Interviewer: The target is an Lrp/AsnC ligand binding domain-containing protein from a Candidatus Bathyarchaeota archaeon.

Target sequence: MTKESNPHAFIMISCDPGTNEGLLNALWEVPEVIEAYAVYGIYDQMARVKTGTMAEFRELNARIRRLPNVRSTITMFID

Starting minibinder: HRLALRARPIRIKVRGADVPVRVRPFDGDPDTIVVTIPGVLVIVIEVEDDDDDDDDDELVERIRSALEILLDFRARR

The predicted pose of the binder on its target:
Amino acid sequence: MTKESNPHAFIMISCDPGTNEGLLNALWEVPEVIEAYAVYGIYDQMARVKTGTMAEFRELNARIRRLPNVRSTITMFID
Amino acid sequence: HRLALRARPIRIKVRGADVPVRVRPFDGDPDTIVVTIPGVLVIVIEVEDDDDDDDDDELVERIRSALEILLDFRARR
């Protein structure tokens, strides 16, 4: 949770090779996901998400980590 | 994670600048660390189960790469 106003967070996602399109489609079906993009580097996708409480955010991240072929996630809150 | 046990901030080089980064454990969750750049952003990382004692370099690289991606995203917006 950030200090005062927390409109959005970003989740960077690493997934199994060859599964990017399927995961991107799955991300677009998550209600909290505002935007999702393919990215280069050690991550494969970035999702901008609407945040609420830290507890809700941690639950969202856990749901995303349980999607098929997700290997790891890292989350950034803008302060 | 071992970086979360350190009291000192670490410095991560991003685009030629040294960024001071504080790493702390999240209250009540030993599998989560909080990385703070004061006045800029907070990064929450859920670490995987014990992999290696020498994951410091991997964690630093994950933080650095995420910062570069975010900076590129904000520059486009």

Designer: All structures and binding effects here are computed, not measured.

Interviewer: The starting design is our baseline. Its helix residue R62 hydrogen-bonds with the target's Y43 and the backbone of target T73. Does R62->K weaken the predicted interaction?

Designer: No, it is essentially unaffected, so the baseline stays. Lysine keeps a backbone hydrogen bond to target Y43 and loses the T73 bond, which seems dispensable.

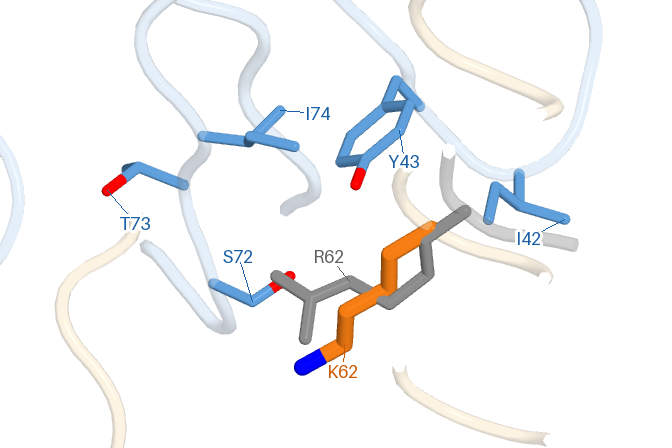
R62->K near target I42, Y43 and T73, with the old side chain gray, the new one orange and target residues blue. Dashes in these pictures mark polar contacts in a single prediction; the description keeps to bonds found in a majority of the models.

Interviewer: Binder F73, on the same helix, lies against target F10, Y37, M46 and R48. Does F73->W improve predicted binding?

Designer: Yes, it goes up, and this mutant becomes the baseline. Tryptophan meets target F10, M46 and R48, though not Y37. Its broader ring probably covers this largely hydrophobic patch better.

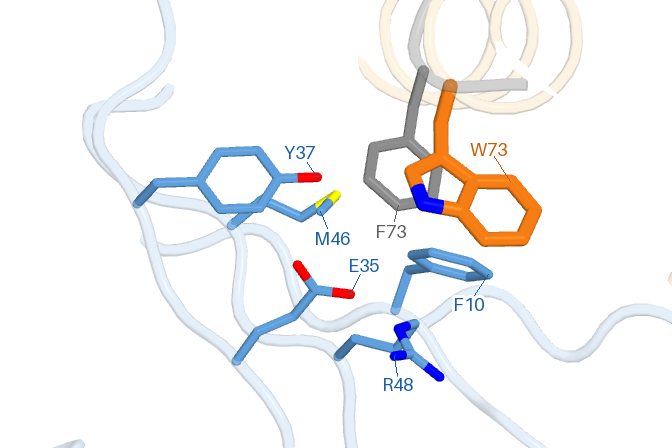
F73->W beside target F10, Y37, M46 and R48.

Interviewer: With that tryptophan against target F10, M46 and R48, should I prioritize W73->E?

Designer: No, predicted binding falls, so we keep tryptophan. The mutant's placement on the target is too uncertain to describe contacts. A small, charged glutamate is presumably a poor substitute for an aromatic ring, even with target R48 nearby.

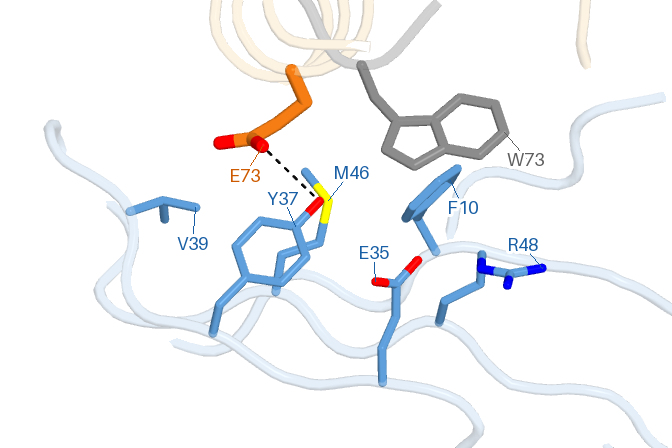
W73->E near target F10, M46 and R48.

Interviewer: Binder strand residue V44 pairs its backbone with target T75 and touches target F77, while helix residue R76 has no lasting contact. Is V44->I with R76->Q predicted to be stronger or weaker?

Designer: Neither, it is about on par, and both swaps are dropped. Isoleucine keeps the T75 pairing and reaches target M54, while glutamine stays unengaged. Another branched hydrophobic residue appears to suit the strand.

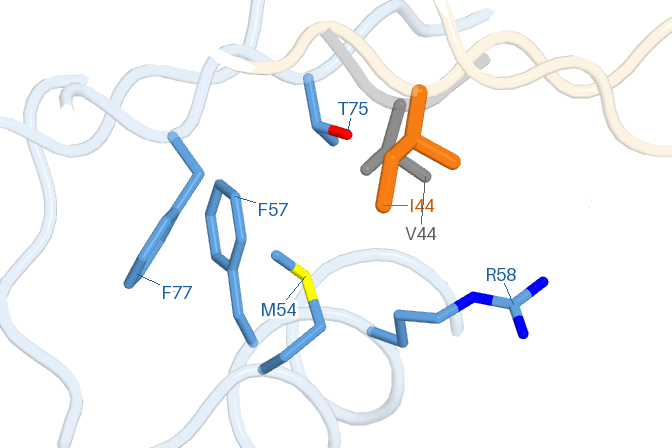
V44->I among target M54, T75 and F77.

Interviewer: Binder R62 now rests against target I42 and hydrogen-bonds to target Y43 and T73. How should R62->P rank?

Designer: Level with the baseline in the predictions, so arginine stays. Proline retains the I42 contact without the hydrogen bonds, and binder E46, A66 and I69 each lose some packing. Proline often disrupts helices, but may be tolerated this near the helix's start.

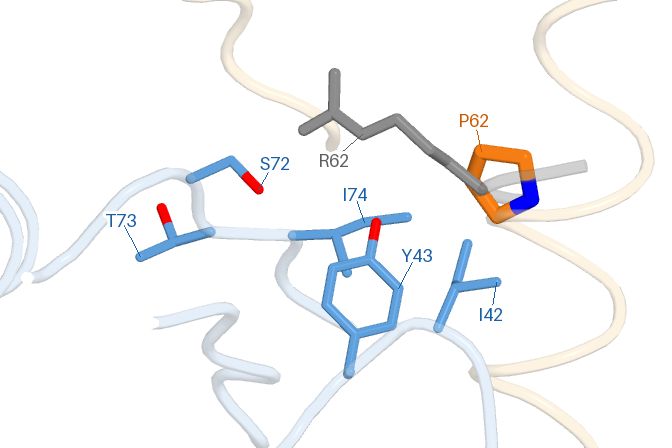
R62->P beside target I42, Y43 and T73.

Interviewer: L67, in the binder's helix, only grazes target M76. I'm curious whether L67->A leaves the target bound more firmly.

Designer: No, just as firmly in the model, and we keep leucine. Alanine makes no lasting contact, while contacts elsewhere come and go. The leucine probably adds little to the interface.

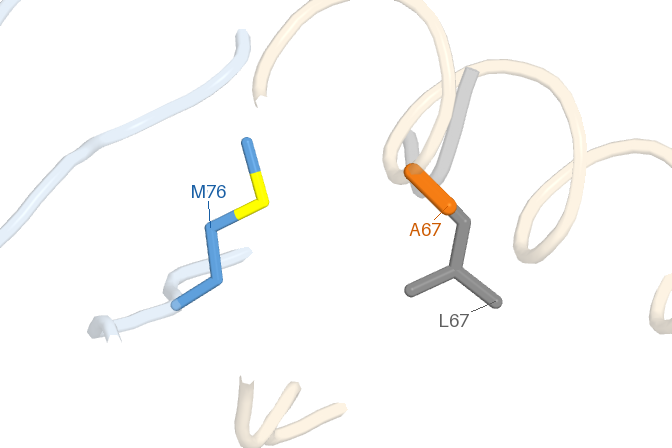
L67->A near target M76.

Interviewer: The binder's strand residue I43 sits against target I74 and M76. Does I43->F weaken the interaction?

Designer: No, the prediction hardly moves, and the baseline stands. Phenylalanine touches only M76 of that pair. There seems to be room for a ring, but no reward for it.

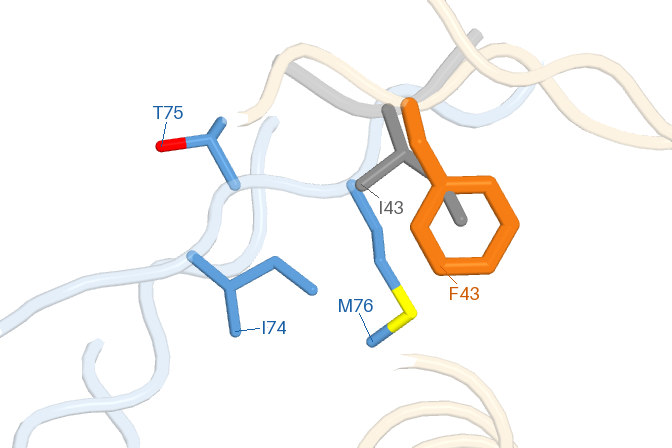
I43->F beside target I74 and M76.

Interviewer: Further along the strand, binder I45 contacts target I74. Does I45->L make it bind better?

Designer: No, predicted binding stays about the same, so isoleucine remains. Leucine holds the same contact, and binder L41 picks up target I78. Either hydrophobic shape apparently serves.

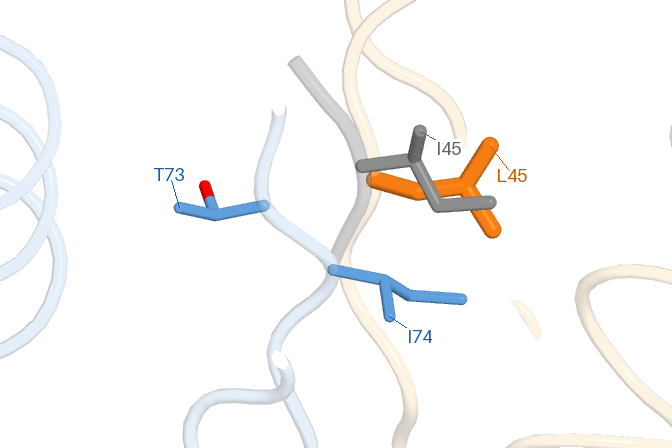
I45->L near target T73 and I74.

Interviewer: E48, in a binder loop, forms a salt bridge with target R65. Should I prioritize E48->Q?

Designer: There is no particular reason to, as predicted binding is about unchanged. We keep glutamate. Neutral glutamine only brushes target R65, and binder E46 loses packing there too. The bridge may be worth little because water competes for exposed charges.

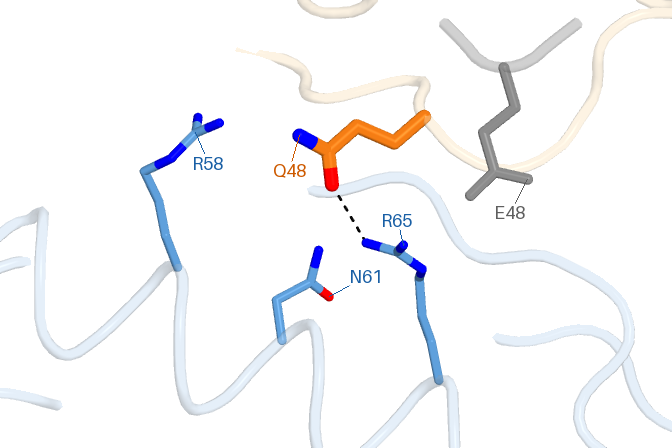
E48->Q near target R58, N61 and R65, with the old binder laid onto the new pose.

Interviewer: Binder loop residue F26 leans on target R58, and helix residue L70 on target F10, M76 and I78. Is F26->D with L70->Y stronger or weaker?

Designer: Stronger, by prediction, and both swaps enter the baseline. Aspartate has no lasting contact, and tyrosine lies against target M76. Binder L41 also gains M76, while binder D29 loses its salt bridge to target R58. These contacts don't explain the gain, and neither swap can be credited alone.

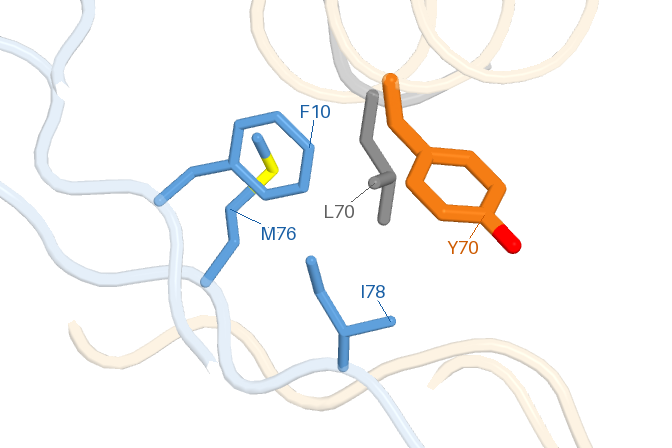
L70->Y beside target F10, M76 and I78.

Interviewer: Binder R62 contacts target I42 and Y43. Binder W73 now touches target H8, F10 and R48 and hydrogen-bonds to target E35. How does R62->K with W73->F rank?

Designer: Below the baseline in predicted binding, so neither is kept. Lysine retains only I42. Phenylalanine touches target F10 and I78 but lacks the ring NH to bond with E35, although binder R77 gains a salt bridge there. The earlier single swaps point toward losing tryptophan as the cause, but this pair cannot settle it.

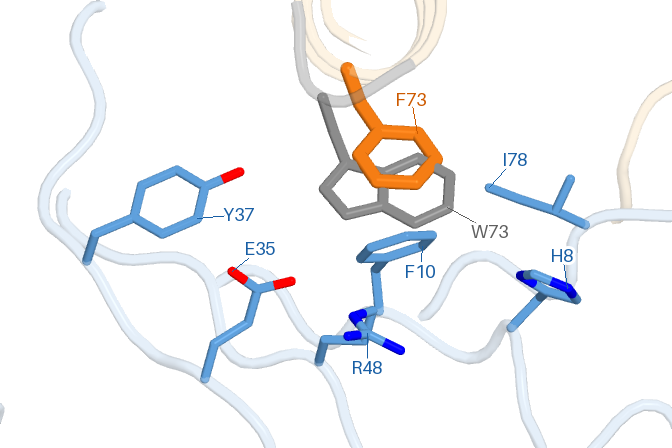
W73->F among target H8, F10, E35, R48 and I78.

Interviewer: Binder V44 still pairs with target T75 and touches target F77. Would V44->S hold the target more firmly?

Designer: No, less firmly in the model, so valine stays. Serine barely reaches either residue, and the backbone pairing is lost. Valine and isoleucine both favor strands and offer hydrophobic surface, so small, polar serine probably loosens this edge.

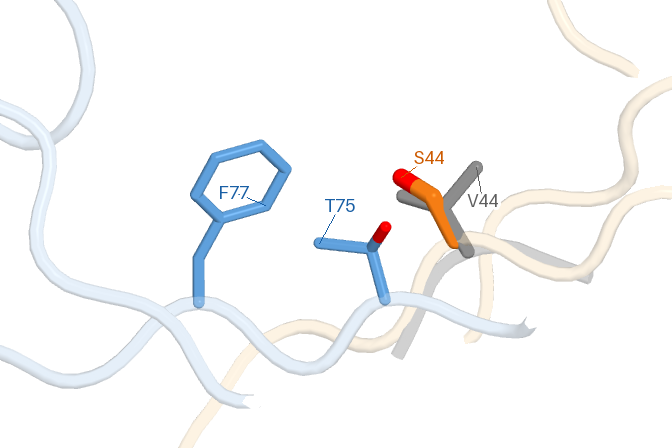
V44->S beside target T75 and F77.

Interviewer: L41, on the binder's strand, touches target M76. Does L41->A weaken the interaction?

Designer: No, it is predicted to tighten, giving a new baseline. Alanine still touches M76. Binder A66 gains target M12, binder I69 gains target M46, and binder E48 bridges to target R65. Less bulk may let the helix settle more snugly.

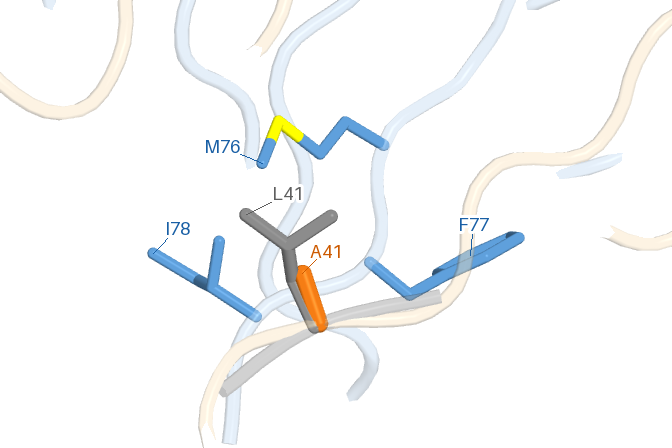
L41->A near target M76, F77 and I78.

Interviewer: On this baseline, binder R62 touches target I42 and makes a backbone hydrogen bond to target Y43. Does R62->K improve binding?

Designer: Yes, predicted binding goes up, and lysine is carried forward. It keeps I42 but loses the hydrogen bond, and binder A66 loses target M12, so the contacts offer no explanation. The same swap was neutral in the starting design, suggesting its value depends on the surrounding sequence.

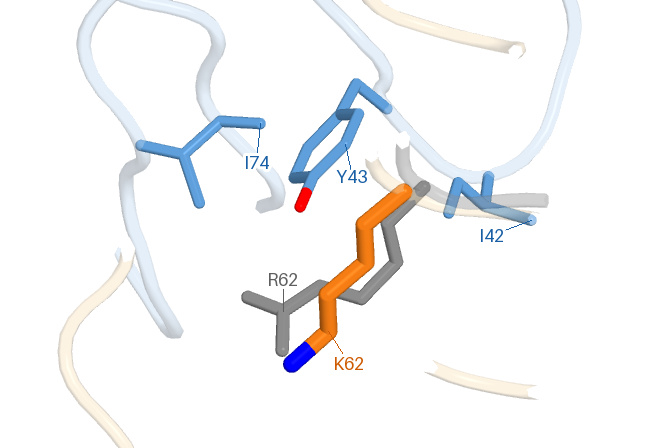
R62->K beside target I42 and Y43.

Interviewer: With binder K62 resting against target I42, should I prioritize K62->G?

Designer: No, predicted binding falls, and lysine stays. Glycine makes a backbone hydrogen bond to target Y43, but both it and binder S65 lose target I42, and binder R76 loses packing with target Y37. Unlike arginine, lysine or proline, glycine has no side chain to cover I42, and its flexibility may loosen the helix.

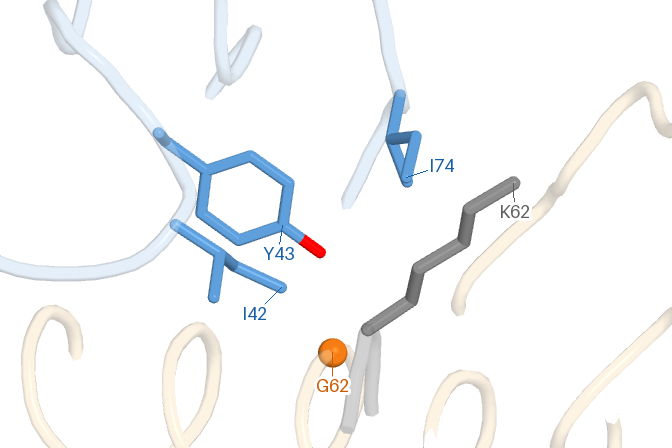
K62->G near target I42 and Y43.

Interviewer: Binder loop residue D29 now has no persistent target contact. Is D29->E stronger or weaker?

Designer: Weaker, the prediction says, so we keep aspartate. Glutamate has no lasting contact either, so the contacts don't account for it. Perhaps the shorter side chain better supports the binder's own loop.

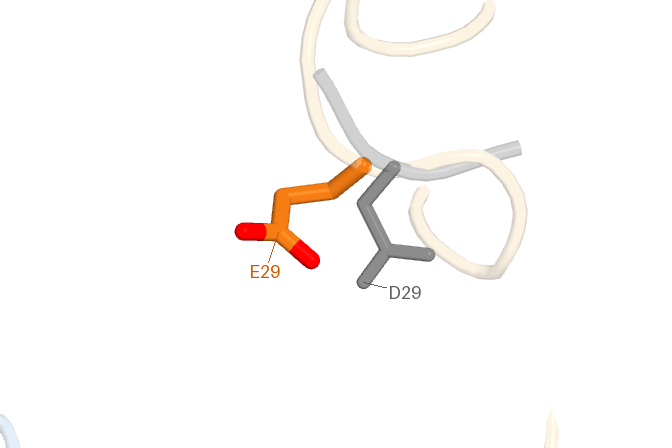
D29->E, with no target residue close enough to be drawn.

Interviewer: Binder A41 lies against target M76. Where should A41->V rank?

Designer: Far below the baseline in predicted binding, so alanine stays. Valine still touches M76, and the contacts reveal no cause. Size alone seems insufficient, since earlier baselines carried the larger leucine. Valine branches right next to the backbone, which may crowd this spot.

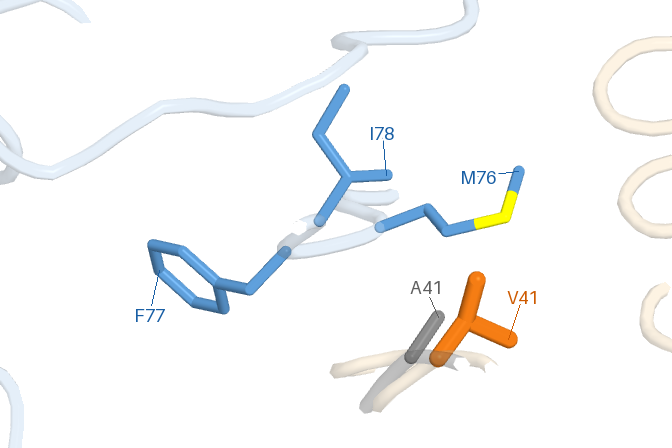
A41->V near target M76, F77 and I78.

Interviewer: Binder helix residue E61 just brushes target I42. Does E61->N leave the target bound more firmly?

Designer: No, about as firmly by prediction, and the baseline holds. Asparagine brushes I42 too, so the charge probably matters little at this fringe.

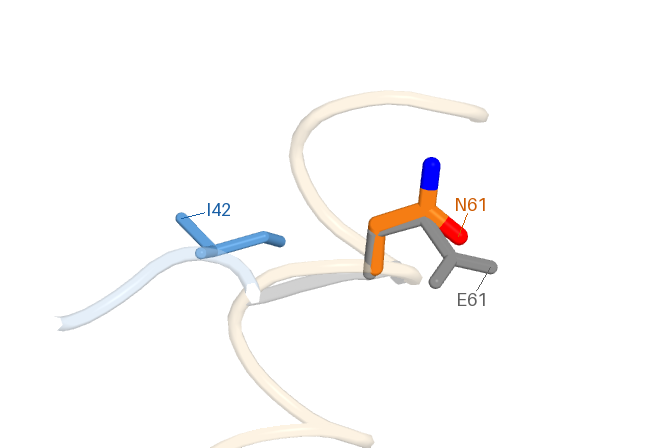
E61->N near target I42.

Interviewer: Which design comes out best overall?

Designer: The one carrying F26->D, L41->A, R62->K, L70->Y and F73->W. It is predicted to bind far better than the start, with a confidently modelled interface.

Final sequence: HRLALRARPIRIKVRGADVPVRVRPDDGDPDTIVVTIPGVAVIVIEVEDDDDDDDDDELVEKIRSALEIYLDWRARR

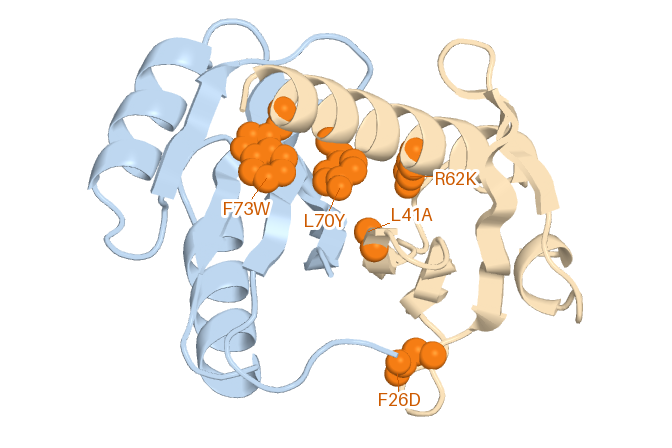
The final complex, with the target pale blue, the binder pale orange and side chains that differ from the start as orange spheres.

Interviewer: So what does this target want from a binder?

Designer: The predictions favor a strand paired with the target's own, beside a helix covering its hydrophobic face. Binder V42 and V44 pair with target F77 and T75. Binder position 44 suits valine or isoleucine, 43 and 45 accept the other hydrophobic residues tried, and 41 does best with alanine.

On the binder's helix, they favor tryptophan at 73, against target F10 and R48 and bonded to target E35. Binder I69 covers target M12, V39 and M46, and binder Y70 covers target F10, M76 and I78, though tyrosine's own benefit is unproven. Lysine at binder 62 lies against target I42. Binder E46 and E48 bridge to target R65, but the charge at 48 looks optional.

In the binder, the predictions argue against valine at 41 especially, serine at 44, glycine at 62, and glutamate at 29 or 73.